The target is a DUF6086 family protein from Streptomyces: MSCYVTIAGKDVWNPANQVGKIFVGQVELVSRILGVESGVEPIIEDECHIDAEKFSAFTSSLSSTVRRTNNFAFRELLQGVLEVCAVLVSRAGSTVSPPVDVPDGLARAMPGFE

The starting binder is an antibody Fv: VH: EVQLVQSGPELKKPGASVKVSCKASGYSFTSYYMNWVRQAPGQGLEWMGWISTKSGKPTYADDFKGRFVFSLDTSVSTAYLQISSLKAEDTAVYYCERGIVEPNWGQGTLVTVSS VL: DIQVTQSPSSLSASVGDRVTITCITSTDDSIYVNWYQQKPGKVPKLLISGASSREPGVPSRFSGSGSGTDFTLTISSLQPEDVATYYCLQHSVDTPTFGQGTKVEIK

Computed backbone of the complex, before any changes:
Amino acid sequence: MSCYVTIAGKDVWNPANQVGKIFVGQVELVSRILGVESGVEPIIEDECHIDAEKFSAFTSSLSSTVRRTNNFAFRELLQGVLEVCAVLVSRAGSTVSPPVDVPDGLARAMPGFE
Amino acid sequence: EVQLVQSGPELKKPGASVKVSCKASGYSFTSYYMNWVRQAPGQGLEWMGWISTKSGKPTYADDFKGRFVFSLDTSVSTAYLQISSLKAEDTAVYYCERGIVEPNWGQGTLVTVSS
Amino acid sequence: DIQVTQSPSSLSASVGDRVTITCITSTDDSIYVNWYQQKPGKVPKLLISGASSREPGVPSRFSGSGSGTDFTLTISSLQPEDVATYYCLQHSVDTPTFGQGTKVEIK
Repeated sequence: MSCYVTIAGKDVWNPANQVGKIFVGQVELVSRILGVESGVEPIIEDECHIDAEKFSAFTSSLSSTVRRTNNFAFRELLQGVLEVCAVLVSRAGSTVSPPVDVPDGLARAMPGFE
Repeated sequence: EVQLVQSGPELKKPGASVKVSCKASGYSFTSYYMNWVRQAPGQGLEWMGWISTKSGKPTYADDFKGRFVFSLDTSVSTAYLQISSLKAEDTAVYYCERGIVEPNWGQGTLVTVSS
Repeated sequence: DIQVTQSPSSLSASVGDRVTITCITSTDDSIYVNWYQQKPGKVPKLLISGASSREPGVPSRFSGSGSGTDFTLTISSLQPEDVATYYCLQHSVDTPTFGQGTKVEIK
């Protein structure tokens, strides 16, 4: 079973439900650590709505933190969630600053509607 | 422009209560946690805790569990700090500030507690 | 609770001197160490984020370094306008903690 992740009414990602749960859980924890709201709403009836402006700001805050952190283990643990967030921001038509180097093929591994 | 405007100075007697306000403008109020920081006269900065502006759930540093209460009114983009059973050692400037990574600070509110 | 100790508590130096302020944390897993400047009567201003990243508009004489538990703010050539109290802030998973501050004065 899968989850529908939408940003501003656009379906951007269709993960398996457990992958969606992990994503939402990671983002929630990171949001609390950074003190920046993610805009990611809880999964309800296999739907996850994301506020585009909040999420773009959150992803940029995370990118800055991962780049600047003096803690290597923290950088490694959060790099994956940052890359996933960056793909989603790009699909929503926005940019992340500072930019995120997304691994080749990650977007193809994240099925969605364009 | 991001602005945090705090309520004016307060002069209180021991045992009274005070409520400091912090009105936010220039950004989405529910996008950032609101932090509270204390600075007693001639002393350093103390992080008191924060409140999620989405859920309204507060988190307090250990020394501030009890008489200190954070709250919100999202309809007017305002955070509040309430201190009950005021003591002389509560005399300080109280700051609100937005986020830890890219902070914006209120101007501070002096609370003076004296008999 | 996490302890953060700044050294020295105060210092007095001449214009042009190199000034070094240290911050020692009781944990080696801080995510973020920030340095703030607070001039008399003013609100704190962020100078350095993430131990070493200078914020926009901050003069190049300010620099930060360190990792683990030991962090340093350096003013390479002290200027009269640098009279202030300097604070480090460590941020870990749980709670941020300020150092007690370092007051910098001109002789």

The site spans a target helix carrying R32, I33 and L34, the following G35–E37 loop, and a stretch from E53 to F74. Binder residues are marked HC (heavy chain) or LC (light chain) and numbered sequentially along each chain; unmarked residues are the target's. Every structure and effect on binding here comes from computation, not experiment. Each candidate is compared with the baseline, the best design so far.

Q: HC Y33 lies against G35 and E37, LC S49 grazes R68, and LC H91 hydrogen-bonds to the I33 backbone. Should we worry about HC Y33F with LC S49I/H91R?

A: No, predicted binding improves, and this becomes the baseline. HC F33 keeps a backbone bond to G35 and adds R32 and V36, LC I49 rests against R68, and LC R91 bonds to the R32 and I33 backbones. Any of these could help.

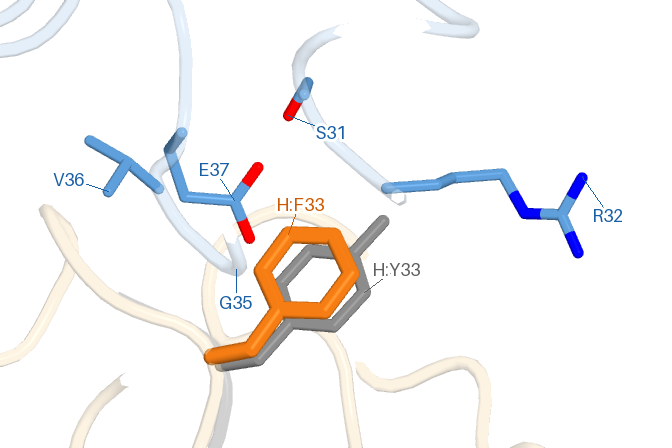
HC Y33F beside target R32 and G35–E37, with the old side chain gray, the new orange and the target blue. These views use one predicted model apiece and draw its polar contacts as dashes; the text follows the consensus of the predictions, so the two can differ.

Q: HC S31, HC F33 and HC S52 all touch E37. Is HC S31N/F33Y/S52F good or bad for binding?

A: Very bad, by prediction. The candidate has no reliable bound model, so contacts cannot explain why.

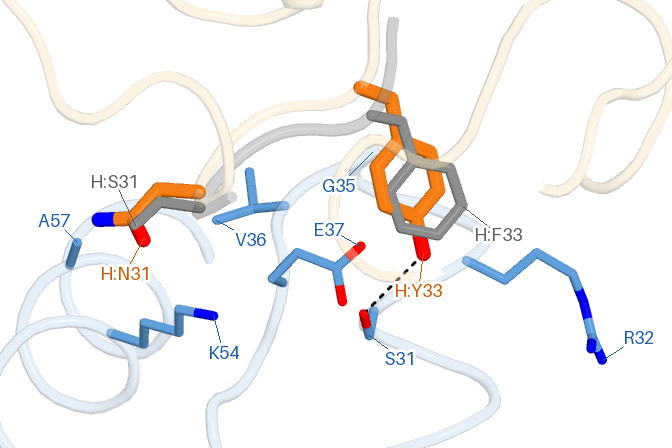
HC S31N/F33Y near target R32, G35–E37 and K54.

Q: HC S31 pairs backbones with E37, while HC K54 touches E37 and V40. Does HC S31N/K54S bind tighter or looser?

A: Tighter, in the model, and both substitutions stay. HC N31 preserves the backbone pairing, while HC S54 adds a side-chain hydrogen bond to E37, a plausible source of the gain.

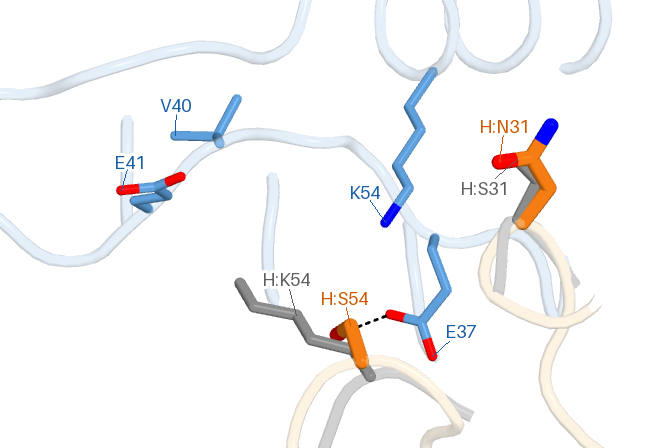
HC S31N/K54S near target E37, V40 and K54.

Q: HC Y32 touches V36, HC F33 covers the loop around it, and HC S52 bonds to E37. Will HC Y32R/F33D/S52T engage more strongly?

A: No, less strongly, the model says. HC R32 still meets V36, but HC D33 retains only G35 and HC T52 hardly reaches E37. Trading a ring for a negative charge near that glutamate may contribute.

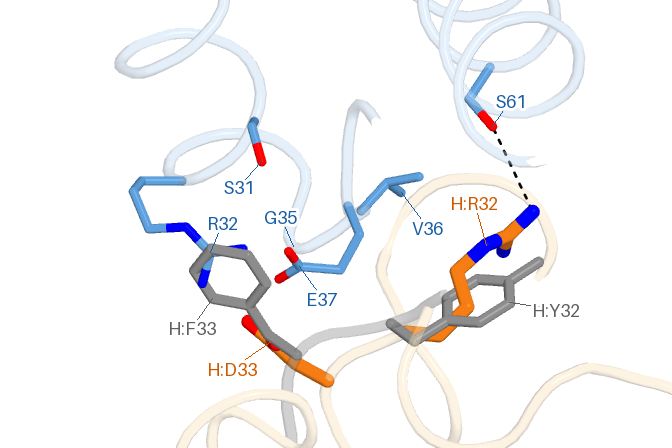
HC Y32R/F33D near target R32, G35–E37 and S61.

Q: HC S52 and HC S54 both hydrogen-bond to E37. Could HC S52L/S54K wreck binding?

A: Yes, predicted binding falls sharply. No trustworthy complex emerges to show why, though leucine cannot replace serine's side-chain hydrogen bond.

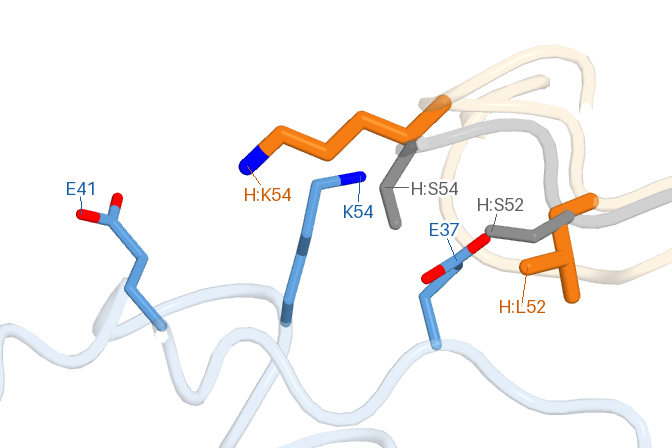
HC S52L/S54K near target E37, E41 and K54.

Q: HC W50 leans on R32, and HC S54 holds E37. Good or bad: HC W50K/S54F?

A: Bad, by a wide computed margin. HC K50 only brushes R32, HC F54 meets E37 and K54 without hydrogen bonds, and HC F33 loses much of its packing. Lysine may be unwelcome beside a positive arginine, and phenylalanine offers E37 no hydroxyl.

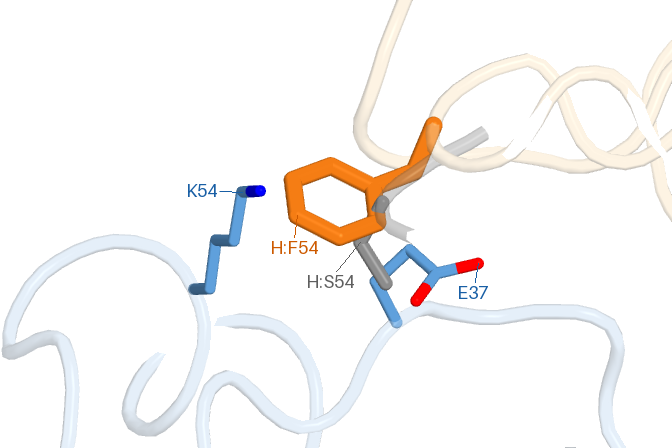
HC S54F beside target E37 and K54.

Q: LC I31 touches I33 and F74, and LC V93 touches L29 and I33. Is LC I31T/V93L tighter or looser?

A: It is predicted to be looser. LC L93 keeps both partners, but LC T31 loses I33, suggesting that this greasy patch prefers a nonpolar neighbor.

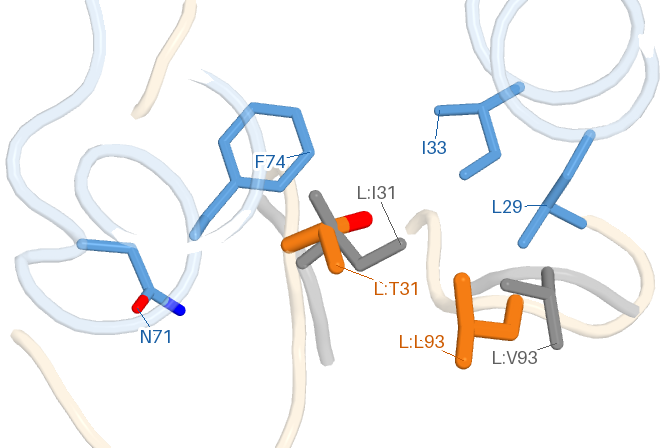
LC I31T/V93L near target L29, I33 and F74.

Q: HC S52 bonds to E37, and LC S53 to R68. Will HC S52R with LC S53K strengthen the grip?

A: No, modelled binding is about the same, so the baseline stands. HC R52 forms salt bridges with E28 and E37 and bonds to S31. However, LC K53 releases R68, and HC T53 and HC S54 lose their backbone bonds to E37. Gains and losses may cancel.

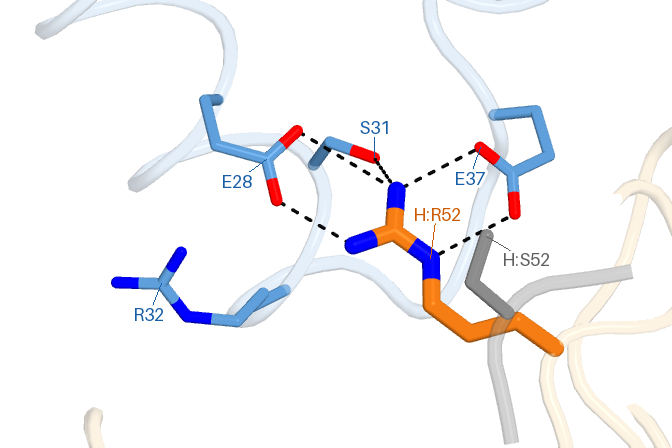
HC S52R among target E28, S31, R32 and E37.

Q: HC T53 bonds to E37 through its backbone. Is HC T53A cause for concern?

A: Yes, binding is predicted to worsen. That bond survives, but HC T30 loses its bond to K54 and HC F33 loses S31. Threonine may help shape the binder's loop.

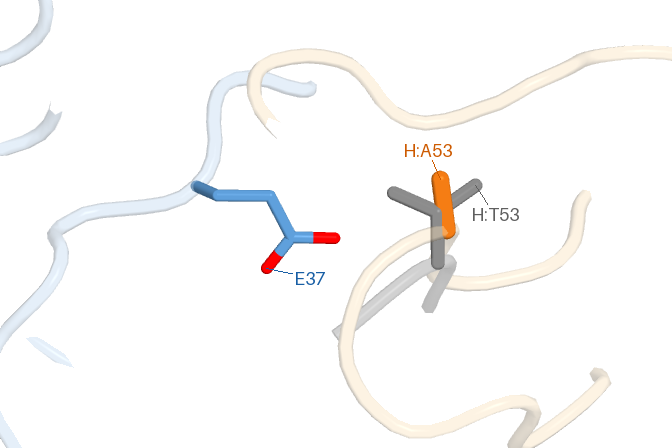
HC T53A beside target E37.

Q: HC F33 spreads across S31, R32 and G35–E37, while HC S52 bonds to E37. Is HC F33R/S52N good or bad?

A: Bad, with a large predicted loss. HC R33 bonds to the R32 and G35 backbones but packs only against G35, and HC N52 scarcely meets E37. Neighboring backbone bonds to E37 also vanish, probably adding to the cost.

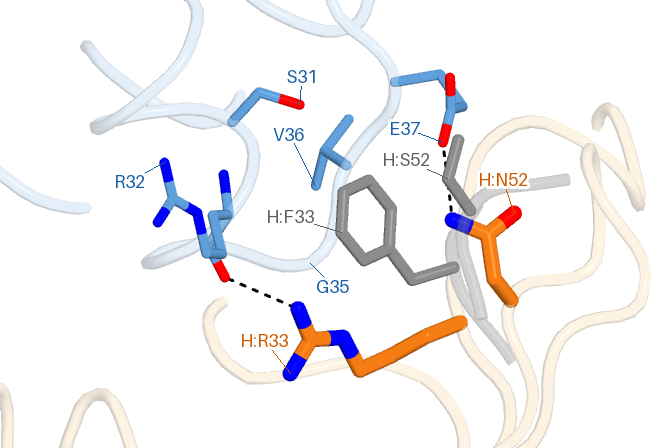
HC F33R/S52N near target R32 and G35–E37.

Q: LC S53 bonds to R68, and LC R91 to the R32 and I33 backbones. Tighter or looser with LC S53Y/R91E?

A: Much looser, as computed. LC Y53 touches R68 without the bond, and LC E91 has no lasting target contact. Glutamate cannot donate hydrogen bonds to backbone carbonyls as arginine can, which likely matters here.

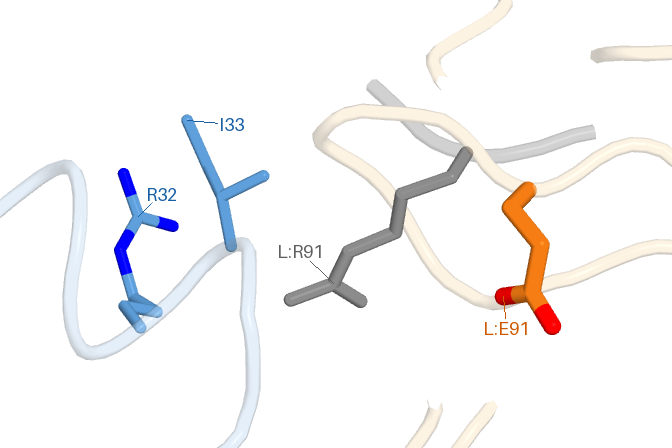
LC R91E beside target R32 and I33.

Q: LC I31 sits against I33 and F74, and LC Y32 against T65. Will LC I31V/Y32F hold the target more strongly?

A: Yes, by prediction, and both join the baseline. LC V31 keeps its partners, while LC F32 adds I33 and T69. Shedding the hydroxyl may let the ring settle against the hydrophobic patch.

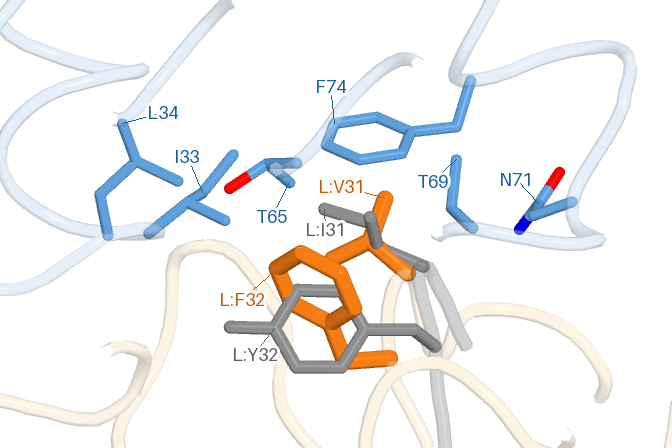
LC I31V/Y32F near target I33, T65, T69 and F74.

Q: HC S55 has no persistent contact with the target. Should HC S55T worry us?

A: No, it leaves predicted binding about level, and is not kept. Threonine also stays clear of the target, which probably explains the tie.

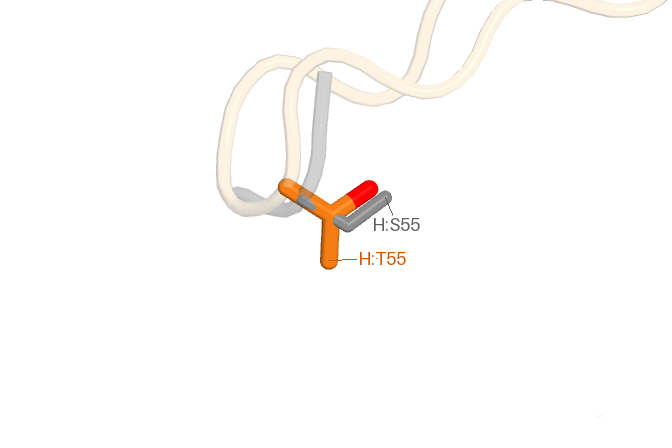
HC S55T, with no target residue close enough to draw.

Q: HC F33 covers S31, R32 and G35–E37, LC V31 meets I33 and F74, and LC I49 meets R68. Good or bad: HC F33Y with LC V31I/I49S?

A: Very bad, in the model. LC I31 and LC S49 gain hydrogen bonds to T69 and R68, respectively, but HC Y33 loses S31 and V36, LC F32 loses I33, and LC S53 loses R68. Those losses apparently outweigh the new bonds.

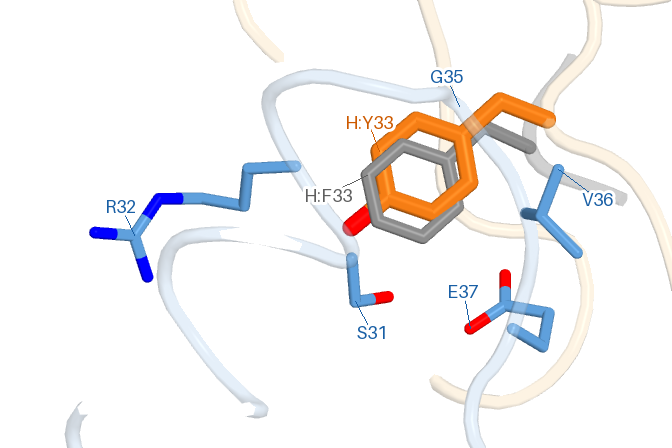
HC F33Y beside target S31, R32 and G35–E37.

Q: LC P96 makes no regular contact with the target. Is LC P96S a tighter or looser binder?

A: Tighter, by prediction, and it is carried forward. Serine makes no lasting contact either, but HC I100 now pairs backbones with L34, HC E102 bonds to S61, and HC W50 reaches G35, while some other contacts lapse. Replacing proline may let the two chains' loops settle differently.

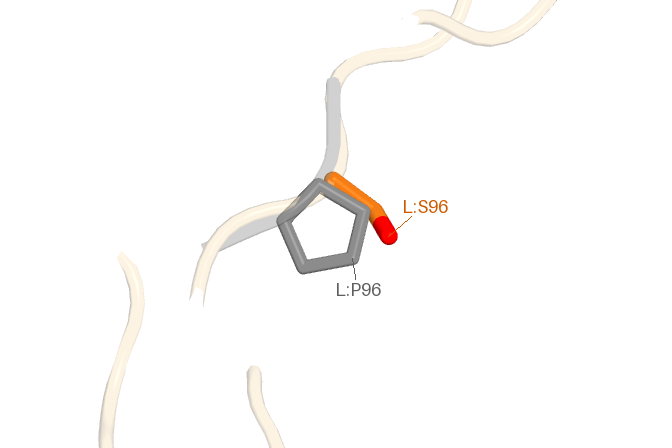
LC P96S, with no target residue near enough to show.

Q: HC S54 bonds to E37, and LC V93 rests on R32 and I33. Will HC S54R with LC V93N engage more strongly?

A: No, it is expected to bind far less strongly. HC R54 gains a salt bridge to E37, but LC N93 only skims the helix, and the bonds from HC I100 and HC E102 disappear. Lost nonpolar packing may outweigh the added charge pair.

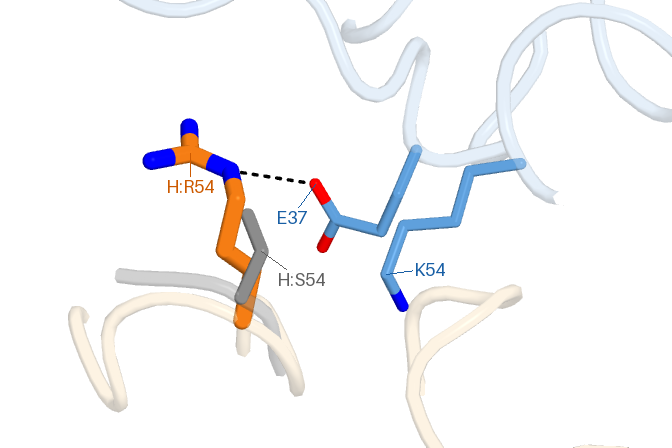
HC S54R beside target E37 and K54.

The best design carries HC S31N/Y33F/K54S and LC I31V/Y32F/S49I/H91R/P96S, and is predicted to bind far better than the start: VH: EVQLVQSGPELKKPGASVKVSCKASGYSFTNYFMNWVRQAPGQGLEWMGWISTSSGKPTYADDFKGRFVFSLDTSVSTAYLQISSLKAEDTAVYYCERGIVEPNWGQGTLVTVSS VL: DIQVTQSPSSLSASVGDRVTITCITSTDDSVFVNWYQQKPGKVPKLLIIGASSREPGVPSRFSGSGSGTDFTLTISSLQPEDVATYYCLQRSVDTSTFGQGTKVEIK

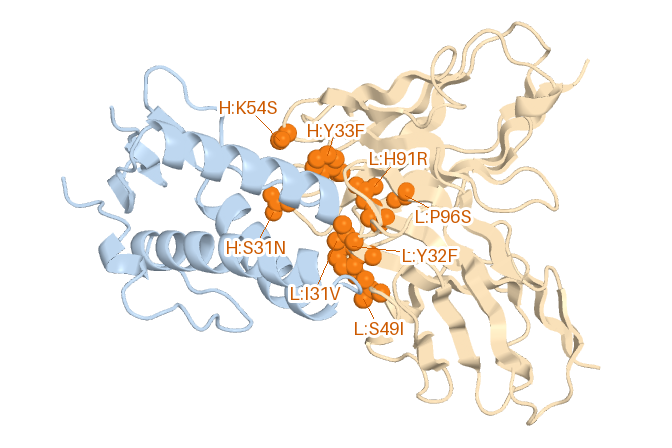
The final complex, with the target pale blue, the binder pale orange and substituted side chains as orange spheres.

So what does this target want? Along G35–E37, the predictions favor phenylalanine at HC 33 for broad packing, with HC S52, HC T53 and HC S54 supplying hydrogen bonds to E37. Size alone is not the rule at HC 52, since a candidate with a salt-bridging arginine there holds level.

Around I33 and F74, they favor nonpolar LC V31, LC F32 and LC V93, plus a donor, LC R91, for the helix backbone. R68 is met by LC I49's packing, LC S53's hydroxyl and LC E55's negative charge. Serine at LC 96 beats proline, apparently indirectly.

The predictions disfavor alanine at HC 53, and candidates with tyrosine or a charge at HC 33, lysine at HC 50, bulk at HC 54, glutamate at LC 91, or polar residues at LC 31 and LC 93. Apart from HC T53A and LC P96S, these lessons come from combined substitutions, so each position's share remains an inference.